Side-chain substitutions in a minibinder against a bacterial HTH domain protein

A phenylalanine in a loop of the target, flanked by a methionine and a valine from neighbouring helices, marked a hydrophobic patch bordered by polar and charged residues. The target was a bacterial DNA binding HTH (helix-turn-helix) domain-containing protein, and the binder was an 82-residue minibinder that faced it mainly with helices 3 and 4. All structures and changes in binding were computed, not measured.

Target sequence: MIDTSRLVGIIYSRGLSRAKVAKKLGITPKTFYEKMKKGVFTSTEIEAMIVMLDIDAPMEIFFSQVVAQEATRGKGEK

Starting binder: SVEDALANIDSLSKKELKRLQKDLERLARRVAHKMSPALRKMAAPLLAALRRSVNDPNASIETIRDIARFTAQFLLSVAARN

Modelled complex:
Amino acid sequence: MIDTSRLVGIIYSRGLSRAKVAKKLGITPKTFYEKMKKGVFTSTEIEAMIVMLDIDAPMEIFFSQVVAQEATRGKGEK
Amino acid sequence: SVEDALANIDSLSKKELKRLQKDLERLARRVAHKMSPALRKMAAPLLAALRRSVNDPNASIETIRDIARFTAQFLLSVAARN
Repeated sequence: MIDTSRLVGIIYSRGLSRAKVAKKLGITPKTFYEKMKKGVFTSTEIEAMIVMLDIDAPMEIFFSQVVAQEATRGKGEK
Repeated sequence: SVEDALANIDSLSKKELKRLQKDLERLARRVAHKMSPALRKMAAPLLAALRRSVNDPNASIETIRDIARFTAQFLLSVAARN
């Protein structure tokens, strides 16, 4: 669902923390952690993170399972 | 409805998933005014992936269900924006 490792890496590379990102989203750090674990962010939260973190490839982060499934189209039979 | 289909996603047939795909395209058009360019850039690939999967004879039904779930969750969250 979400590429958690890549999202955390981007947060650190922008000089932020998960707690600071959660604050900017208007949610608690606990809620942010749970949303990352479940892979369920609202479109408003995703949009805010794209802007604040300058994310170049948001599909690979927020819909990583879709990207992975598309990459294996027609190859899963091997 | 999209909400009903999502609640029952694991029991939908491929035919029902193809209908859901068309309903999600209609939902996307209905909520397009609520989408920033960034959100449109995410909605378009999700809808394209779903359209390709429902028309792919080699796609597993589980793959189609996963893509439909993610697309429906995303678009319903757009629809819920003020």

Each round made one or two substitutions in the running best, which at first was the starting binder. Substituted residues always belonged to the binder, and the target's residues are identified as such.

Round 1. Given asparagine in place of Ser36 and methionine in place of Leu46, the binder was predicted to bind worse. Loop residue 36 kept its hydrogen bond to target Glu47. On helix 3, Leu46 had rested against target Met59, Phe63 and Val66, whereas methionine reached only Met59. Branched leucine may have filled this patch better, although the substitutions were not tested separately. Neither was kept.

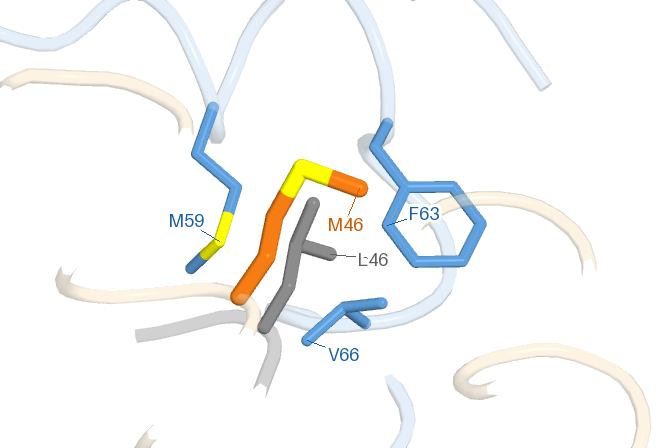
Methionine (orange) in place of Leu46 (gray), with target Met59, Phe63 and Val66 in blue. Throughout, dashed lines are the polar contacts of just the one model drawn; the description keeps to bonds found in a majority of the models.

Round 2. The variant with asparagine in place of Asp66 showed essentially unchanged predicted binding. This helix 4 aspartate had formed a hydrogen bond with target Gln65, which the neutral amide only grazed. Neither the bond nor the negative charge seemed to contribute much, and the running best stood.

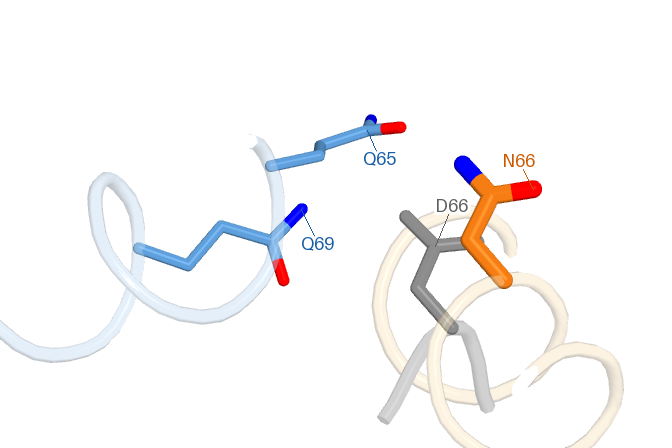
Asparagine in place of Asp66, beside target Gln65 and Gln69.

Round 3. In the model, arginine in place of Gln73 appeared to leave the binder no better or worse at binding. The glutamine, on helix 4, had no lasting contact with the target, and arginine merely brushed target Val40. Its charge apparently found no partner, and it was not retained.

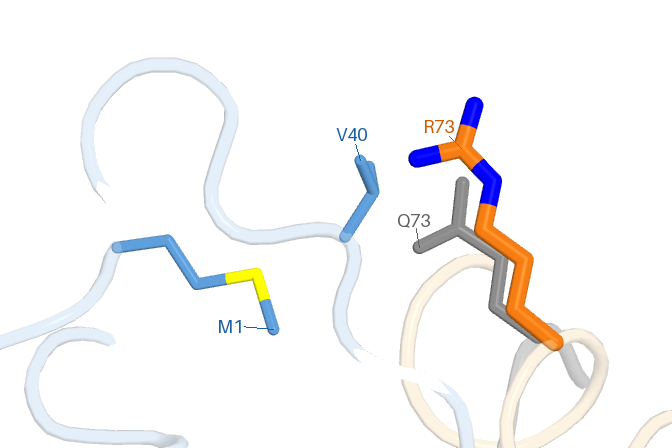
Arginine in place of Gln73, with target Met1 and Val40.

Round 4. When introduced together, tryptophan in place of Arg52 and tryptophan in place of Phe70 impaired predicted binding. Position 52, on helix 3, lost its salt bridge to target Glu70. Position 70, on helix 4, met the same target residues as before, while nearby binder residues lost a contact with target Gln69 and a hydrogen bond to target Gln65. Either the missing charge or the added bulk could have been responsible, and both substitutions were dropped.

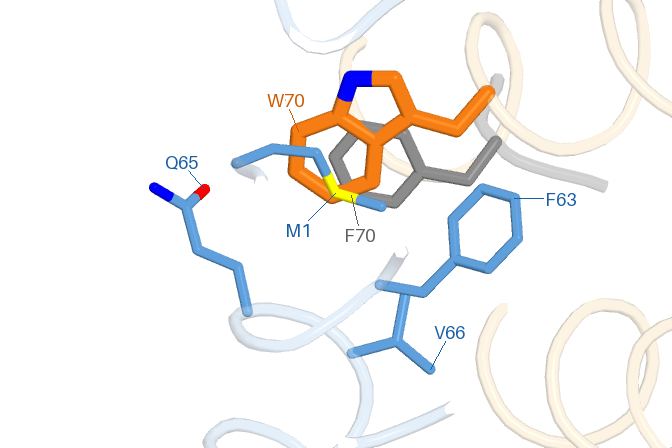
Tryptophan in place of Phe70, among target Met1, Phe63, Gln65 and Val66.

Round 5. The sequence containing methionine in place of Ala59 and tyrosine in place of Gln73 was computed to bind about as tightly as the running best. The loop methionine reached target Gln69, while tyrosine lay against target Val40 and Thr42 and hydrogen-bonded to the Val40 backbone. These extra contacts brought no evident benefit, so the pair was set aside.

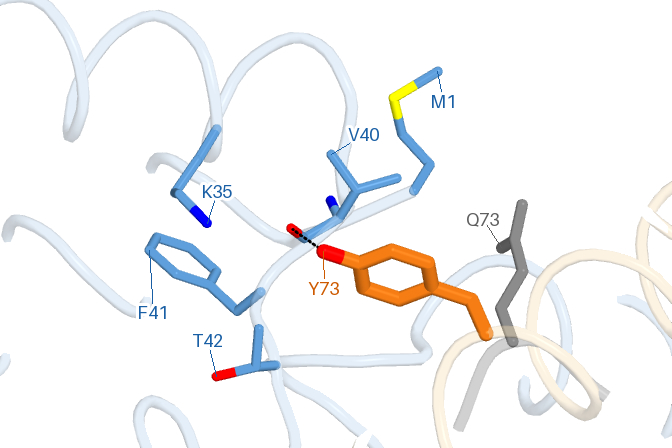
Tyrosine in place of Gln73, near target Val40, Phe41 and Thr42.

Round 6. The mutant with arginine in place of Ala49 and asparagine in place of Phe74 was classed as having reduced predicted affinity. On helix 3, residue 49 traded target Glu70 for Met59, and on helix 4, residue 74 lost its contact with target Phe63. The binder shifted, and its Arg52 no longer paired with target Glu70. Replacing an aromatic ring with a small polar group plausibly weakened the hydrophobic centre, though the arginine may also have contributed. The running best stood.

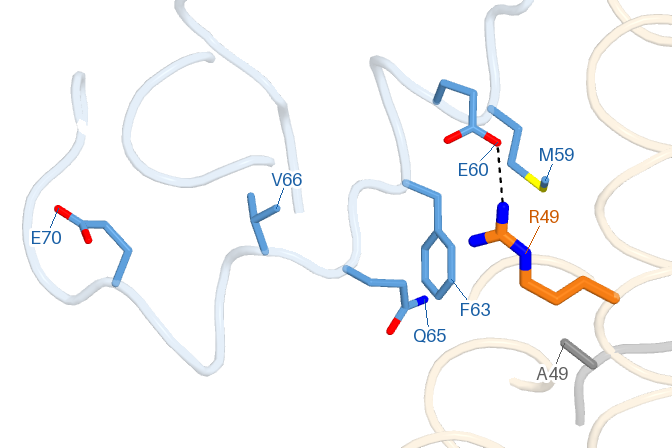
Arginine in place of Ala49, with target Met59, Phe63, Val66 and Glu70.

Round 7. Given lysine in place of Asp4 and valine in place of Thr63, the binder was predicted to bind better. Residue 4, on helix 1, made no stable target contact in either form. Valine, on helix 4, leaned on target Gln69 as threonine had, with a methyl group replacing the hydroxyl, and binder Ala38 gained a contact with target Ile50. These small changes did not clearly explain the gain. Both substitutions entered the running best.

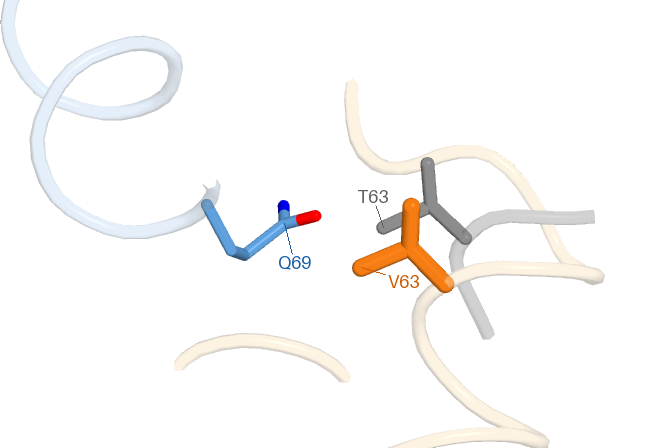
Valine in place of Thr63, beside target Gln69.

Round 8. The variant with tyrosine in place of Lys41 and lysine in place of Arg52 showed far poorer predicted binding. Of these helix 3 positions, 41 still touched target Pro58, but 52 lost both its salt bridge to target Glu70 and its contact with target Arg73. Positive charge alone may have been insufficient without arginine's reach and flat guanidinium group. The pair was discarded.

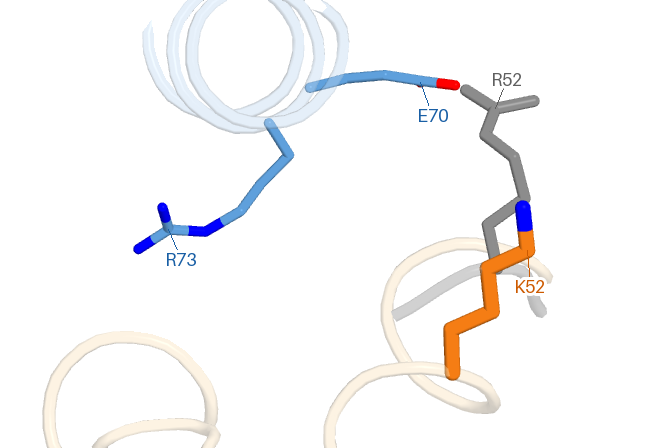
Lysine in place of Arg52, with target Glu70 and Arg73.

Round 9. In the model, phenylalanine in place of Asp66 left the binder much worse at binding. The aspartate had only skimmed target Phe63 and Gln65, whereas the ring lay against target Gln65 and Val66, so the contacts alone did not explain the loss. A rigid, nonpolar ring may have suited this partly polar spot poorly. Aspartate stayed.

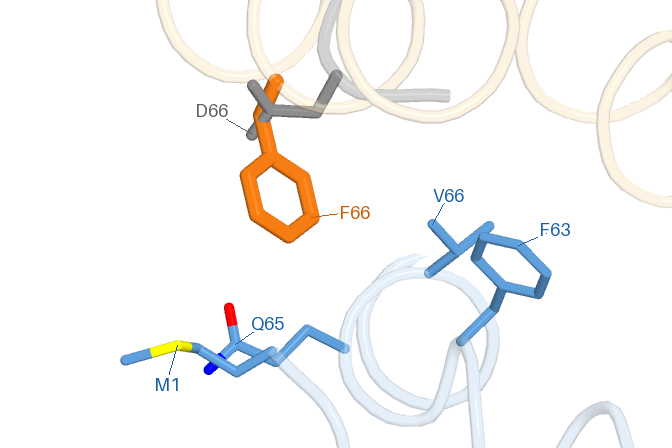
Phenylalanine in place of Asp66, near target Phe63, Gln65 and Val66.

Round 10. When introduced together, arginine in place of Met42 and tyrosine in place of Leu46 severely impaired predicted binding. On helix 3, Met42 had nestled among target Ile46, Pro58, Met59 and Phe62, with Leu46 against target Met59 and Phe63. The variant could not be placed reliably on the target and was rejected. A charge and a bulky phenol were probably hard to bury in so oily a surface.

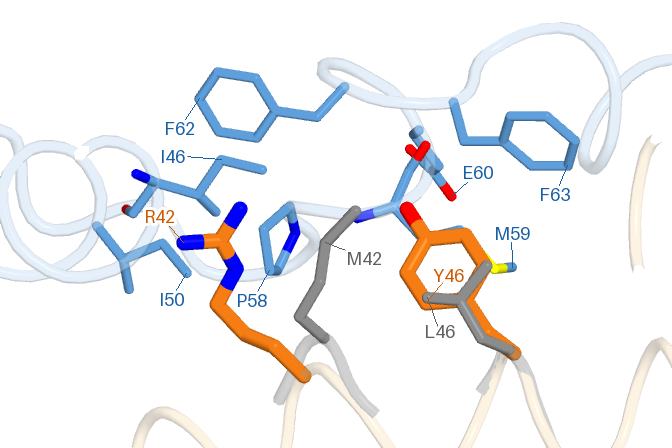
Arginine in place of Met42 and tyrosine in place of Leu46, laid onto the earlier design's pose, with target Ile46, Pro58, Met59, Phe62 and Phe63.

Round 11. The sequence containing arginine in place of Asp66 and lysine in place of Ile67 was computed to bind with roughly unchanged tightness. Arginine hydrogen-bonded to target Gln65, and its helix 4 neighbour exchanged target Phe63 for contact with target Gln69 and a salt bridge to target Glu70. Polar gains may have offset hydrophobic losses, which included the contact of binder Ala38 with target Ile50. Neither substitution was carried forward.

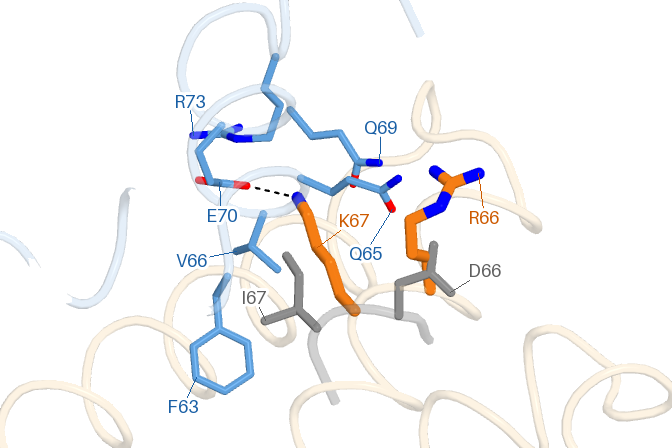
Arginine in place of Asp66 and lysine in place of Ile67, with target Phe63, Gln65, Gln69 and Glu70.

Round 12. The mutant with threonine in place of Ala38 and alanine in place of Val78 was classed as having sharply reduced predicted affinity. Threonine, on helix 3, kept the contact with target Ile50, and the backbone of residue 78, on helix 4, gained a hydrogen bond to target Ser43. Nothing in these contacts accounted for so large a drop. The running best stood.

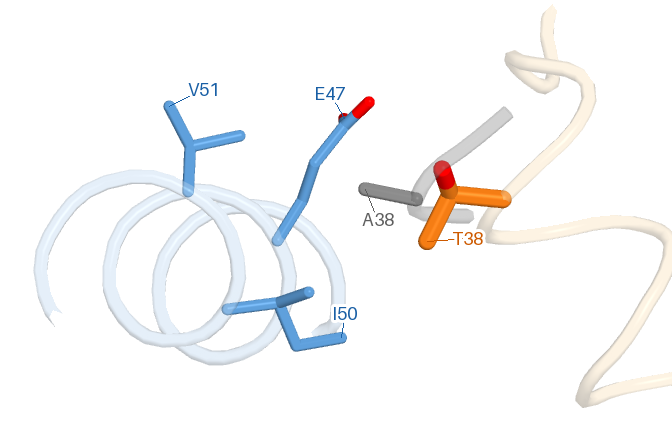
Threonine in place of Ala38, near target Glu47, Ile50 and Val51.

Round 13. Given lysine in place of Leu39 and glutamine in place of Asn58, the binder was predicted to bind far worse. Leu39, on helix 3, had lain against target Ser43 and Glu47, while loop residue Asn58 had no regular partner. No dependable arrangement emerged for the variant, which was dropped. Losing the leucine seemed the likelier cause, even though a nearby glutamate might have welcomed lysine.

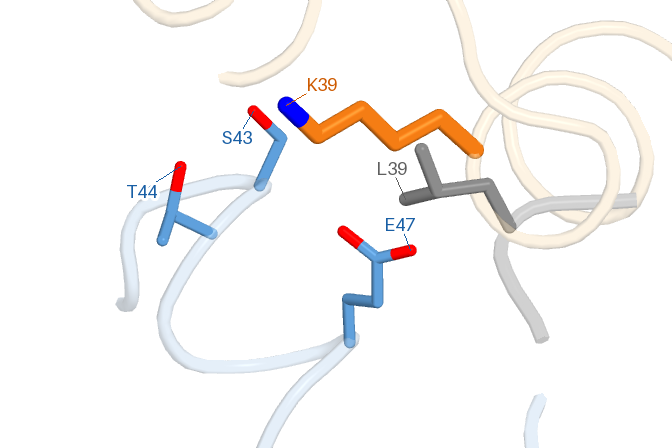
Lysine in place of Leu39, with target Ser43, Thr44 and Glu47.

Round 14. The variant with alanine in place of Phe70 showed better predicted binding. In the running best, the ring had contacted only target Phe63, and alanine preserved that contact. Along the binder's helix 4, Asp66 gained a hydrogen bond to target Gln69, Gln73 reached target Val40, and the Ser77 backbone bonded to target Ser43. Less bulk may have let the helix settle more snugly, outweighing a lost contact between binder Ala38 and target Ile50. This became the running best.

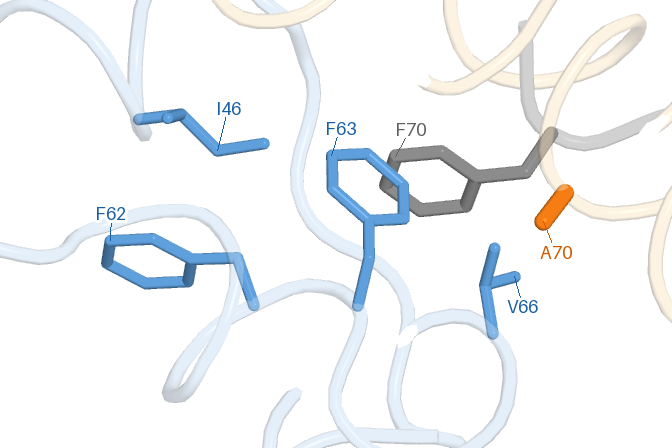
Alanine in place of Phe70, with target Ile46, Phe62, Phe63 and Val66.

Round 15. In the model, leucine in place of Asp56 and valine in place of Asn58 appeared to leave the binder worse at binding. Neither nonpolar loop residue engaged the target, so the salt bridge from Asp56 to target Arg73 vanished. Hydrogen bonds from helix 4 to target Gln69 and Ser43 were lost too. The loop seemed to benefit from an acid facing that arginine, and it was left as it was.

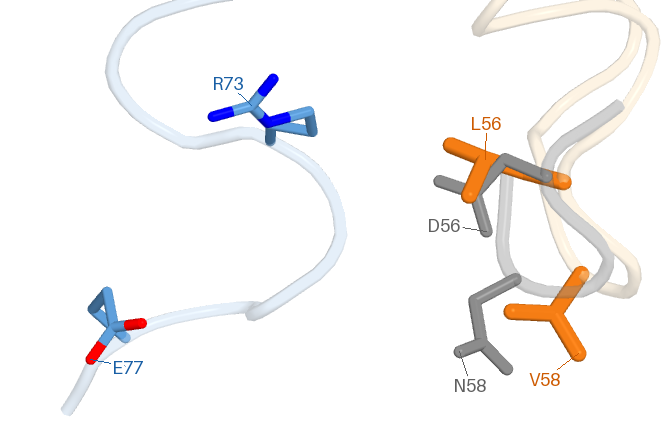
Leucine in place of Asp56 and valine in place of Asn58, near target Arg73 and Glu77.

Round 16. When introduced together, leucine in place of Met42 and lysine in place of Ala49 greatly impaired predicted binding. Leucine picked up target Ile50 but lost target Ile46 and Phe62, and the binder moved. Lysine formed a salt bridge with target Glu70, which did not rescue the variant. Methionine's reach may have mattered, as may alanine's small size, since the binder had also shifted with arginine at position 49. Both substitutions were discarded.

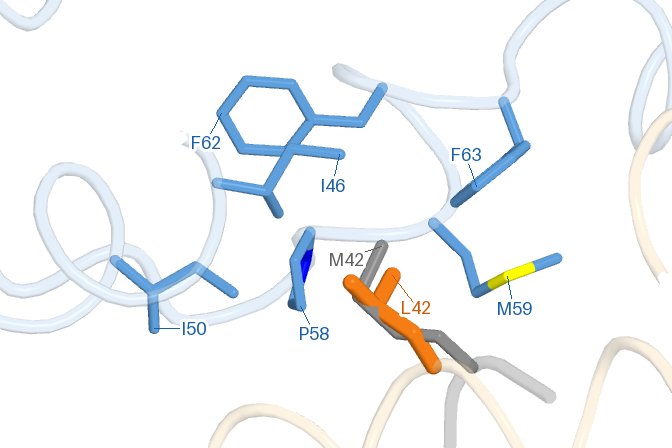
Leucine in place of Met42, among target Ile46, Ile50, Pro58, Met59, Phe62 and Phe63.

Round 17. The sequence containing lysine in place of Leu46 was computed to bind far more loosely. Leucine had covered target Met59, Phe63 and Val66, and with lysine the binder found no convincing position. This lone substitution isolated the importance of residue 46, probably reflecting the cost of burying a charge among nonpolar groups. Leucine remained.

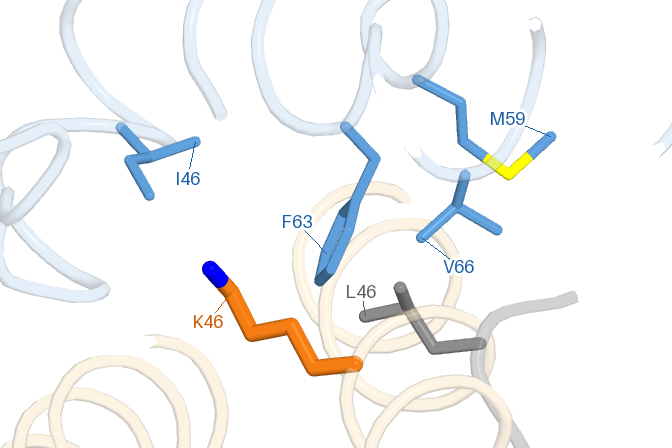
Lysine in place of Leu46, with target Ile46, Met59, Phe63 and Val66.

Round 18. The mutant with valine in place of Leu46 and tyrosine in place of Val63 was classed as having greatly diminished predicted affinity. The shorter valine no longer reached target Val66, and binder Met42 lost target Phe62. Tyrosine added target Gln65 to the existing Gln69 contact. An underfilled hydrophobic patch was one plausible explanation and tyrosine's bulk another. Neither substitution was kept.

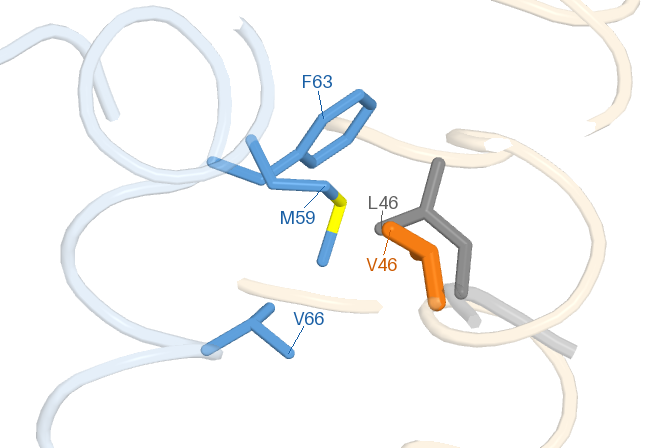
Valine in place of Leu46, beside target Met59, Phe63 and Val66.

Round 19. Given alanine in place of Pro45 and asparagine in place of Asp66, the binder was predicted to bind better. Alanine kept proline's contact with target Met59 and may have steadied helix 3 by restoring a backbone hydrogen-bond donor. Residue 66 exchanged its hydrogen bond to target Gln69 for contact with target Gln65, and binder Ile67 reached target Val66. Asparagine alone had been neutral in round 2, but in a different background, so the credit remained uncertain. Both were carried forward.

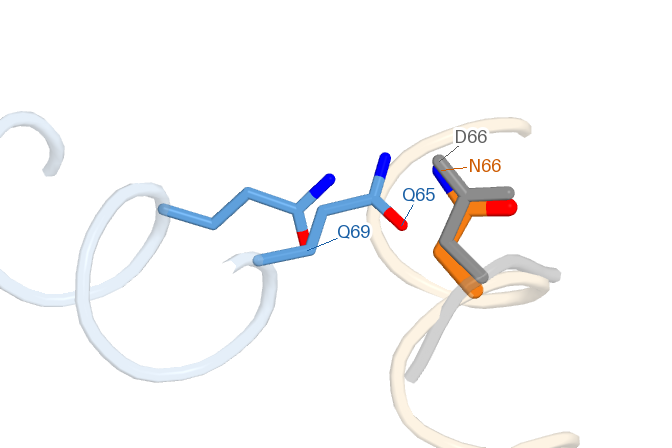
Asparagine in place of Asp66, with target Gln65 and Gln69.

The design from round 19 was the best overall, with a confidently modelled interface and far better predicted binding than the start. Its new residues were Lys4, Ala45, Val63, Asn66 and Ala70.

Final binder: SVEKALANIDSLSKKELKRLQKDLERLARRVAHKMSPALRKMAAALLAALRRSVNDPNASIEVIRNIARATAQFLLSVAARN

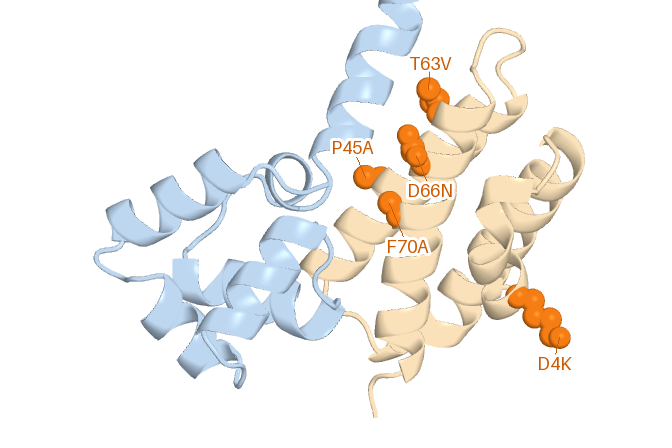
The whole final complex, with the target in pale blue, the binder in pale orange and the side chains that differ from the start as orange spheres.

The predictions favored a closely fitted nonpolar centre around target Met59 and Phe63. The binder supplied it with a long, flexible methionine at 42, leucine at 46 and aromatic Phe74, flanked by Leu39 and by alanines at 45, 49 and 70. Single substitutions supported Leu46 and Ala70, while the other preferences rested on paired changes.

At the rim, the predictions favored keeping binder Arg52 opposite target Glu70, an acid at binder position 56 near target Arg73, and a polar side chain at 66. Binder Ser36, Ser77 and Arg81 made polar contacts with the target's Ser43, Thr44 and Glu47, though none was tested alone. The changes to avoid were charged residues in the hydrophobic centre, aromatic rings at 66 or 70, and loss of the rim's salt bridges. Added contacts alone were a poor guide to predicted affinity, and the only gain traced to a single substitution came from making a side chain smaller.